The target is an HTH LytTR-type domain-containing protein from Planococcaceae. The binding site is a set of strands and adjoining loops, offering exposed backbone and a mix of aromatic and charged side chains.

Target sequence: MEQLTASRFLTVRQEEDWKPLRLSAITHVESLHKKTWVYADGEAYSVSHPLKDLERRLPEDFVRIHRSFIVNLLAVERITRDLASNLVMVLVDGSELPVGQSYVAEVKRVLGM

Starting binder, a 63-residue miniprotein: SAEEEREIRELAEGMRREGFSEEEVEIVKRTLRKVDAGADKEMAKDWQLVRKAYRRVYGYQNQ

A model of the two together, with the target as the first chain:
């Protein structure tokens, strides 16, 4: 039970409290303004861990696609290209996230592209 | 801190060059000051404006 609960949630701080975020509610994680932001249910939550730590902690559905982004593959609606032919992840919340050039090969492998 | 305020001022100046309204600039400045003061959650709309500002002023750095 403890391991299954831990593997299904990412717990964040909110002022004096802790909030467990269901992993299924998380669309993506972003590094911005010197902080790491977890996006879930239309809200942004800052966390103290850098992307590389979250990449290791989150299950395999969460894939690093850019030096600034981790995406939940279950939240991806479609993958397209921008005008410069870079891969772009379009998420169910309307976010459009670029795939960094050094991440393209691994992203293609994970998604069978 | 003075470093944090300088960074906010620089982003605000960049936003004005990129055509953001003064209302948008004030929302971004207010939001970043809350984050610098330790806020760990932001309203999705205000934070999306911050994200848009960063993209327009600085781009996605080192893609």
């Amino acid at each position: 039970m403890e391991q299954l609960t831990a593997s299904r949630f990412l717990t964040v701080r909110q002022e004096e409290d802790w909030k467990p975020l269901r992993l299924s509610a998380i669309t993506h994680v972003e590094s911005l303004h010197k902080k790491t932001w977890v996006y879930a249910d239309g809200e942004a939550y800052s966390v103290s861990h850098p992307l590389k730590d979250l990449e290791r902690r989150l299950p395999e559905d969460f894939v690093r696609i850019h030096r600034s982004f981790i995406v939940n593959l279950l939240a991806v609606e479609r993958i397209t290209r921008d005008l410069a032919s870079n891969l772009v992840m379009v998420l169910v919340d309307g976010s459009e996230l670029p795939v960094g050039q050094s991440y393209v090969a691994e992203v293609k492998r994970v998604l069978g592209m | 801190s003075a470093e944090e305020e300088r960074e906010i001022r620089e982003l605000a100046e960049g936003m004005r060059r990129e055509g953001f309204s003064e209302e948008e600039v004030e929302i971004v400045k207010r939001t970043l000051r809350k984050v610098d003061a330790g806020a760990d959650k932001e309203m999705a709309k205000d934070w999306q404006l911050v994200r848009k500002a960063y993209r327009r002023v600085y781009g996605y750095q080192n893609q």

All structures and binding outcomes here come from computer prediction, not measurement.

The first mutant is R51Y. Binder Arg51, in helix 3, forms a salt bridge with target Glu30, hydrogen-bonds to His28 and Tyr39, and lies against Leu32. The mutant badly underperforms the starting design in silico, and no reliable pose emerges. A rigid, uncharged ring probably cannot replace those polar links.

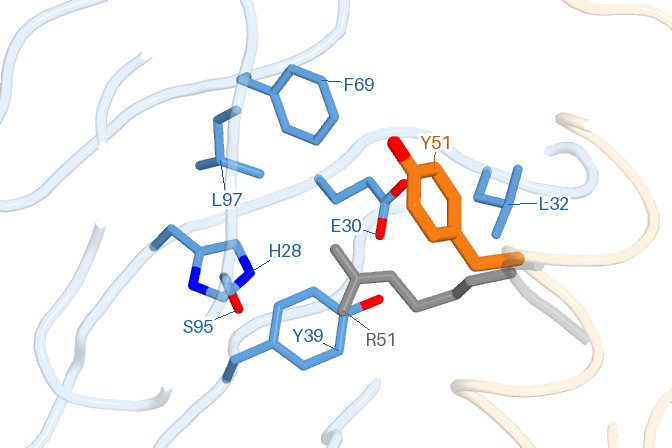
R51Y overlaid on the earlier pose, with the old side chain gray, the new one orange and target residues, including His28, Glu30 and Tyr39, blue. Throughout, dashed lines are the polar contacts of just the one model drawn; the text goes by what most predictions agree on, which may be fewer bonds.

V35Y alters helix 2, where binder Val35 rests on target Lys35 and Trp37. It is predicted to bind far more weakly than the start. Its placement is uncertain, but tyrosine may be too large for the space.

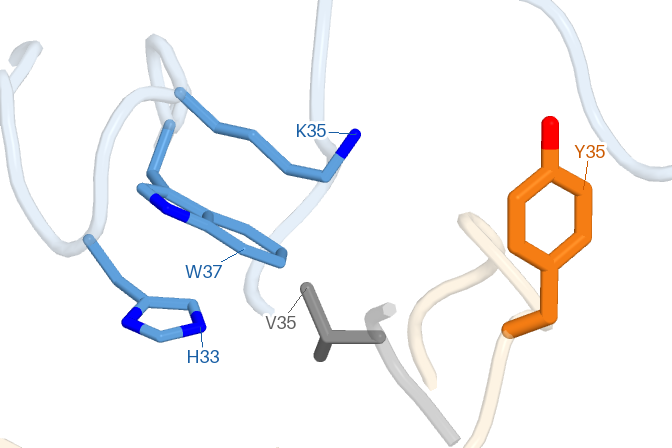
V35Y overlaid on the earlier pose, beside target His33, Lys35 and Trp37.

Next door, D36N removes the charge from binder Asp36, which hydrogen-bonds to target His33. This mutant is superior by the score and becomes the best design so far. Asparagine keeps the bond, suggesting that it needs no charge. Elsewhere, binder Ala44 gains a backbone bond to target Gly42, while binder Glu7 loses its salt bridge to target Lys34, so the benefit may not be purely local.

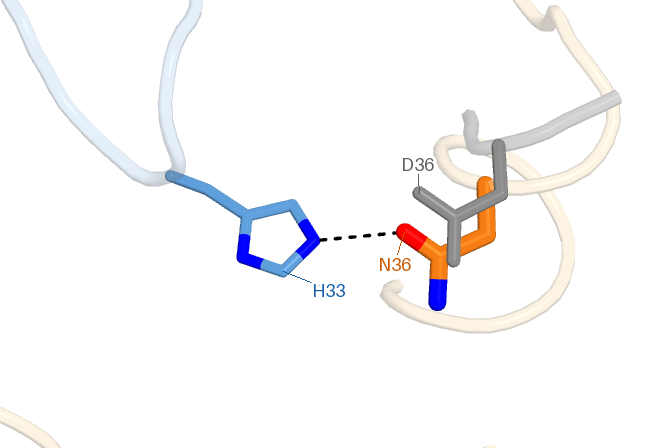
D36N beside target His33.

The next mutant combines E7A, A44L and Y54D. Binder Glu7 now only grazes target Lys34, binder Ala44 nestles against target Tyr39, Gly42 and Glu43, and binder Tyr54 contacts target Leu32 and bonds to His33. The combination is far inferior by the score, with no dependable pose. Crowding at position 44 or loss of the ring at 54 could be responsible.

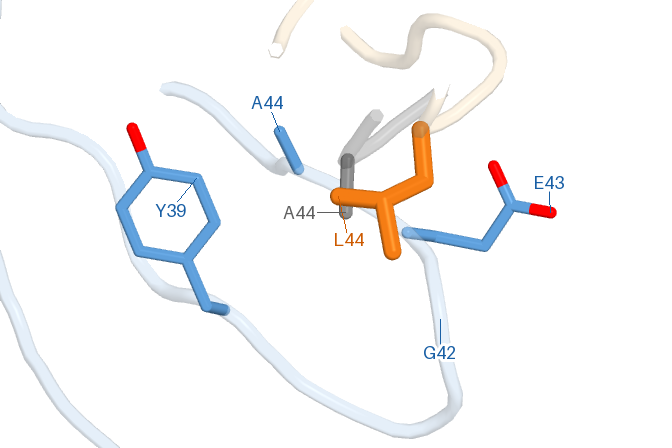
A44L near target Tyr39, Gly42 and Glu43.

R51G removes the side chain of binder Arg51, currently paired with target Glu30 and touching Leu32 and Phe69. Predicted binding is much weaker, and the binder cannot be placed with confidence. Glycine offers Glu30 no side-chain partner and may also loosen the helix.

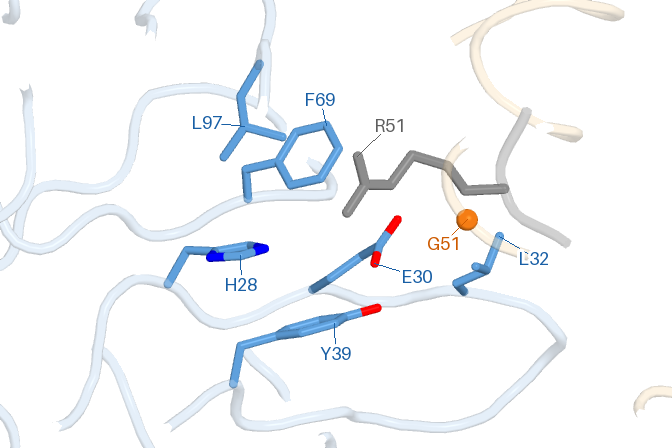
R51G near target Glu30, Leu32 and Phe69.

N36Y, Q48L and Y54L come together. Binder Asn36 and Tyr54 both hydrogen-bond to target His33, while binder Gln48 lies on target Tyr39 and bonds to Ser95. In silico, the mutant underperforms by a wide margin and yields no trustworthy pose. Disturbing both partners of His33 is one plausible cause.

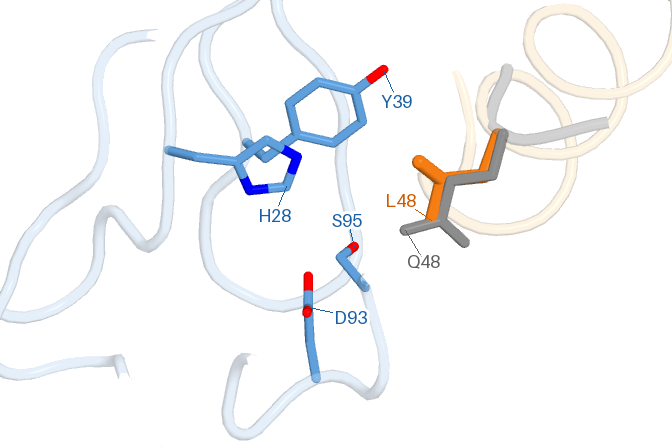
Q48L near target His28, Tyr39 and Ser95.

R51S puts a small polar residue in place of binder Arg51, the salt-bridge partner of target Glu30. It is predicted to bind far more tightly and is now the best design so far, carrying D36N along. Ser51 hydrogen-bonds to Glu30. Given the tyrosine and glycine results, this spot seems to prefer a compact side chain that still engages the carboxylate.

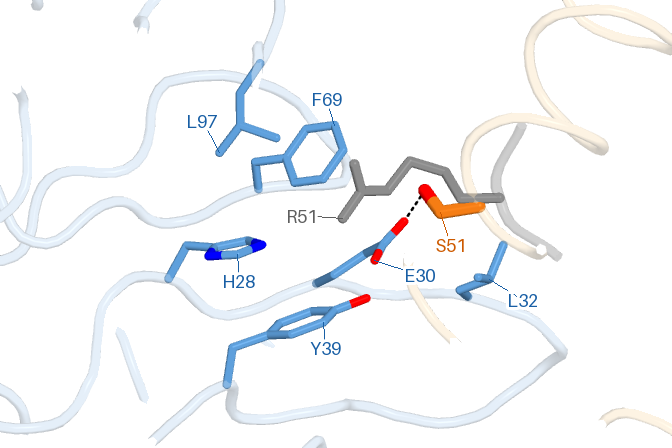
R51S near target Glu30, Leu32 and Tyr39.

Another mutant joins N36H, K41R and S51L. Binder Asn36 and Ser51 bond to target His33 and Glu30, respectively, and binder Lys41, in the short strand, lies along target Glu43 and Tyr45. By the score it is greatly inferior, and its pose is unresolved. Leucine cannot make serine's hydrogen bond, though the other swaps may contribute.

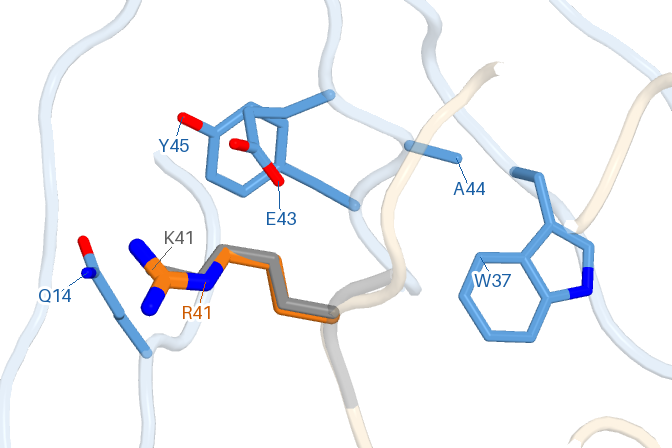
K41R near target Glu43 and Tyr45.

L32T, N36E and A44T change binder Leu32 and Asn36, both touching target His33, and binder Ala44, whose backbone bonds to target Gly42. The mutant strongly underperforms in silico. Glu36 still bonds to His33 and Thr44 adds hydrogen bonds to the target backbone, but Thr32 hardly reaches His33. Lost packing or the restored negative charge may outweigh the new bonds.

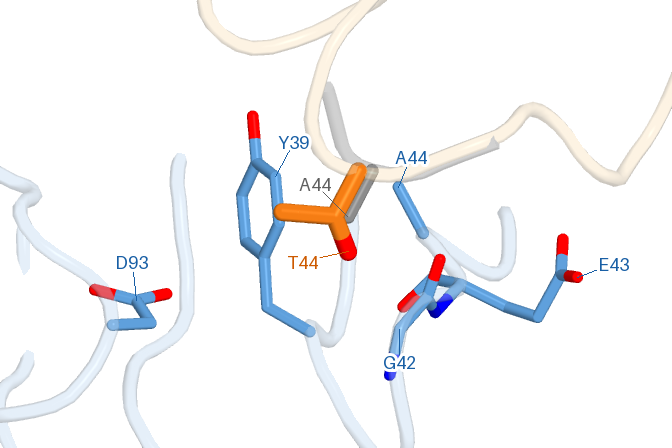
A44T beside target Tyr39, Gly42 and Glu43.

Q48D shortens binder Gln48, which contacts target Tyr39 and Ser95, and makes it acidic. Much weaker binding is predicted. Asp48 scarcely touches Tyr39, the binder shifts, and binder Asp40 loses its backbone bonds to target Gln14 and Glu15. A short, charged side chain is probably a poor cover for the aromatic ring.

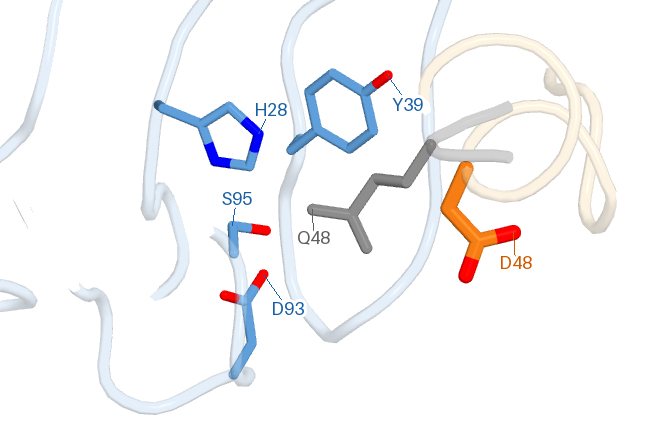
Q48D near target His28, Tyr39 and Ser95.

V50S replaces binder Val50, which only brushes target Leu32. The result is far inferior by the score and lacks a reliable pose. So faint a contact does not explain this; valine may instead support the binder's own fold.

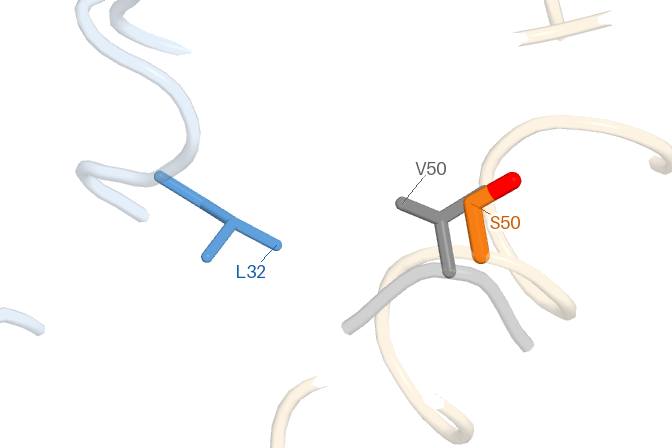
V50S near target Leu32.

K41M, A44L and Q48V place hydrophobic residues where binder Lys41 meets target Glu43 and Tyr45, binder Ala44 meets target Gly42, and binder Gln48 meets target Tyr39. This mutant underperforms heavily in silico. The binder moves, Met41 lands on target Trp37, and Leu44 loses alanine's backbone bond to Gly42. Binder Asp40 also lets go of target Gln14 and Glu15, suggesting that the strand no longer sits properly.

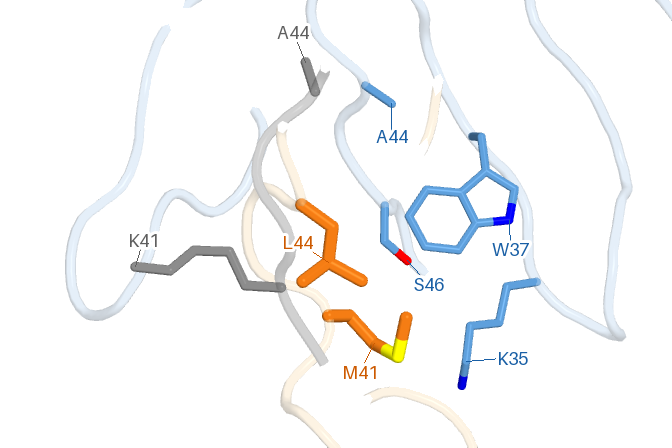
A44L and K41M near target Lys35, Trp37 and Ala44, with the old binder overlaid on the new pose.

Next come V35E, N36H and K41Y, at binder residues that touch target Lys35 and Trp37, His33, and Glu43 and Tyr45, respectively. The mutant is predicted to bind much more weakly. Glu35 gains a salt bridge to target Lys35 and Tyr41 bonds to target Glu15, but His36 loses the bond to target His33, and binder Leu32 leaves that ring too. The new polar contacts apparently do not compensate.

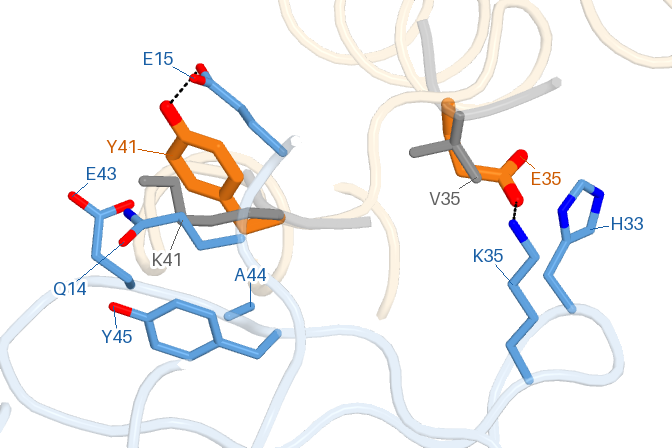
K41Y and V35E among target Glu15, His33, Lys35 and Tyr45.

E42D trims binder Glu42, whose backbone pairs with target Ala44. Small as the swap is, the score marks it as far inferior. Asp42 holds no lasting contact, and binder Asp40 detaches from target Gln14 and Glu15. Aspartate is a poor strand former, which may undo the pairing.

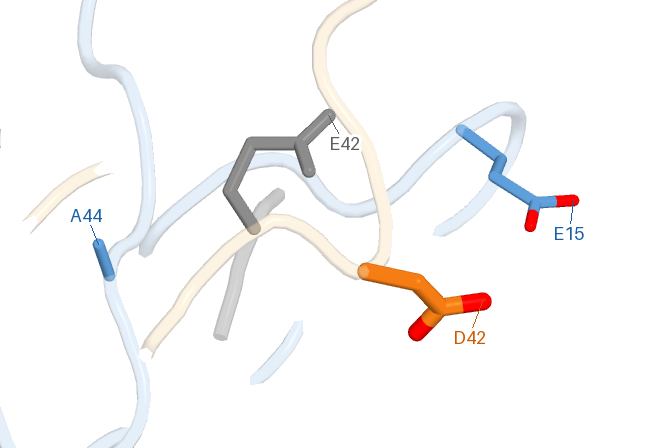
E42D near target Glu15 and Ala44.

E42P, M43P and S51G alter binder Glu42 in that same pairing, binder Met43, which skims target Gly42 to Ala44, and binder Ser51, bonded to target Glu30. The mutant underperforms severely in silico. Pro42 keeps a backbone bond and touches target Trp37, but Gly51 loses the Glu30 bond, and binder Tyr54 loses its bond to target His33. Glycine has fared poorly here before, and adjacent prolines may also strain the strand.

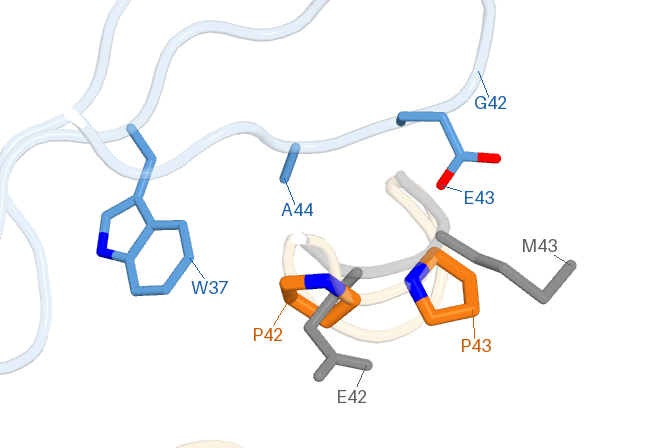
E42P and M43P beside target Trp37, Gly42, Glu43 and Ala44.

D40E, E42I and Q48M are tried together. Binder Asp40 bonds to target Gln14, Glu15 and Ser46 through backbone atoms, with its charge close to that of Glu15. Binder Glu42 pairs with target Ala44, and binder Gln48 touches target Tyr39 and Ser95. This mutant outperforms the best design so far in silico and takes its place. Glu40 keeps those bonds without the close like-charge contact, Ile42 adds packing on target Trp37, and Met48 gives up Ser95 to lie across target His28 and Tyr39. Less repulsion and better cover of the rings could both help, but no swap can be credited alone.

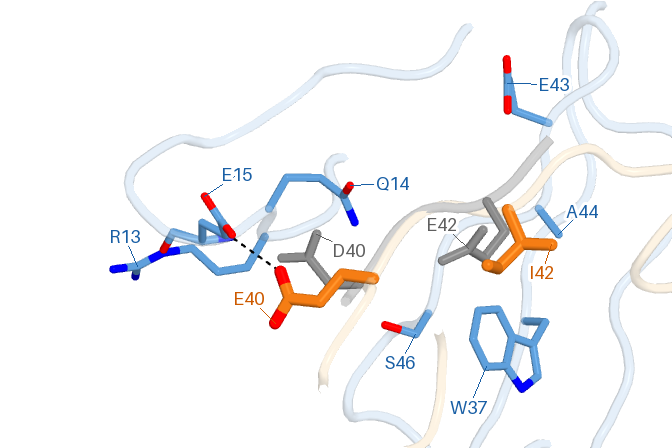
D40E and E42I among target Gln14, Glu15, Trp37, Ala44 and Ser46.

V35I, K41N and I42L change binder Val35 and Ile42, both on target Trp37, and binder Lys41, on target Glu43 and Tyr45. Predicted binding is far weaker. Both replacements still touch Trp37, and Asn41 bonds to Glu43, although binder Leu32 slips off target His33. These modest changes do not readily explain so large a drop.

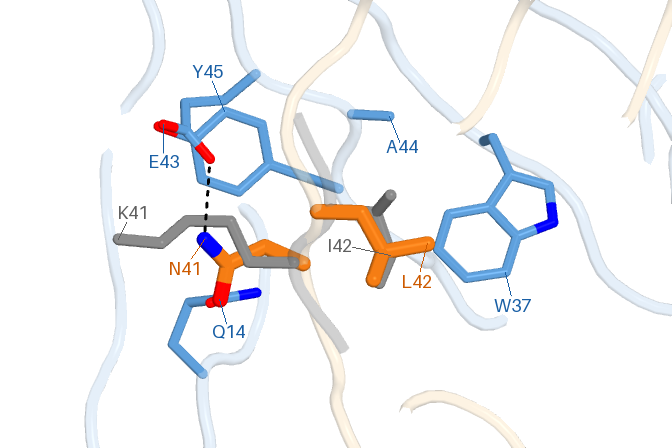
K41N and I42L beside target Trp37, Glu43 and Tyr45.

R55N shortens binder Arg55, which leans on target Phe69 and Pro98. The mutant performs about equally in silico, so arginine stays. Asn55 makes no persistent contact, implying that this packing contributes little.

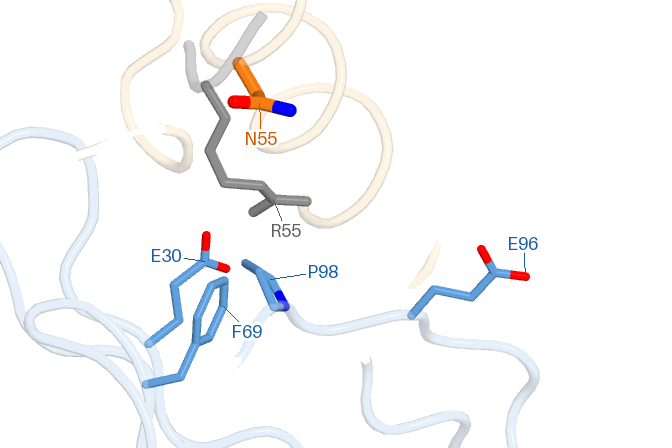
R55N near target Phe69 and Pro98.

The best design overall carries D36N, D40E, E42I, Q48M and R51S. It is predicted to bind far more tightly than the start, with a confidently modelled interface.

Final sequence: SAEEEREIRELAEGMRREGFSEEEVEIVKRTLRKVNAGAEKIMAKDWMLVSKAYRRVYGYQNQ

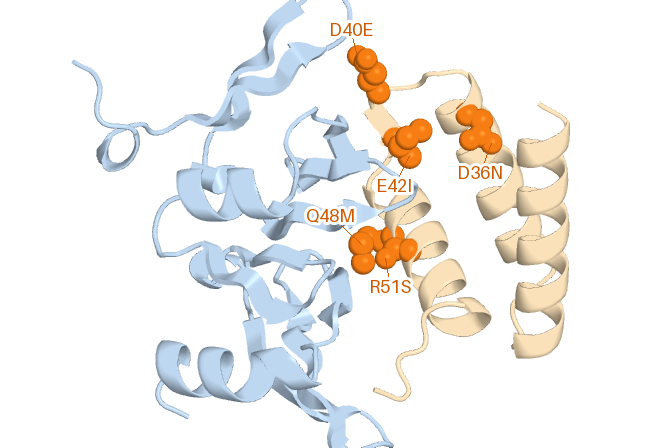
The final complex, with the target pale blue, the binder pale orange and the side chains that differ from the start as orange spheres.

For this target, the predictions favor a binder whose backbone bonds to target Gln14, Glu15, Ser46, Ala44 and Gly42 through positions 40, 42 and 44. The preferred design has glutamate at 40, lysine at 41, strand-friendly isoleucine at 42 and small alanine at 44. Binder Val35, Ile42, Trp47 and Met48 cover the target's Trp37 and Tyr39 rings, although Trp47 was never varied. Target His33 is best served by a neutral amide at 36, alongside binder Leu32 and Tyr54, and target Glu30 by a small hydrogen-bond donor at 51. Position 55 appears more forgiving.

The predictions argue against tyrosine at 35 or 51, glycine at 51, aspartate at 42 or 48, and serine in place of binder Val50. They also caution against adding polar contacts at the expense of the backbone pairing or the hold on target His33.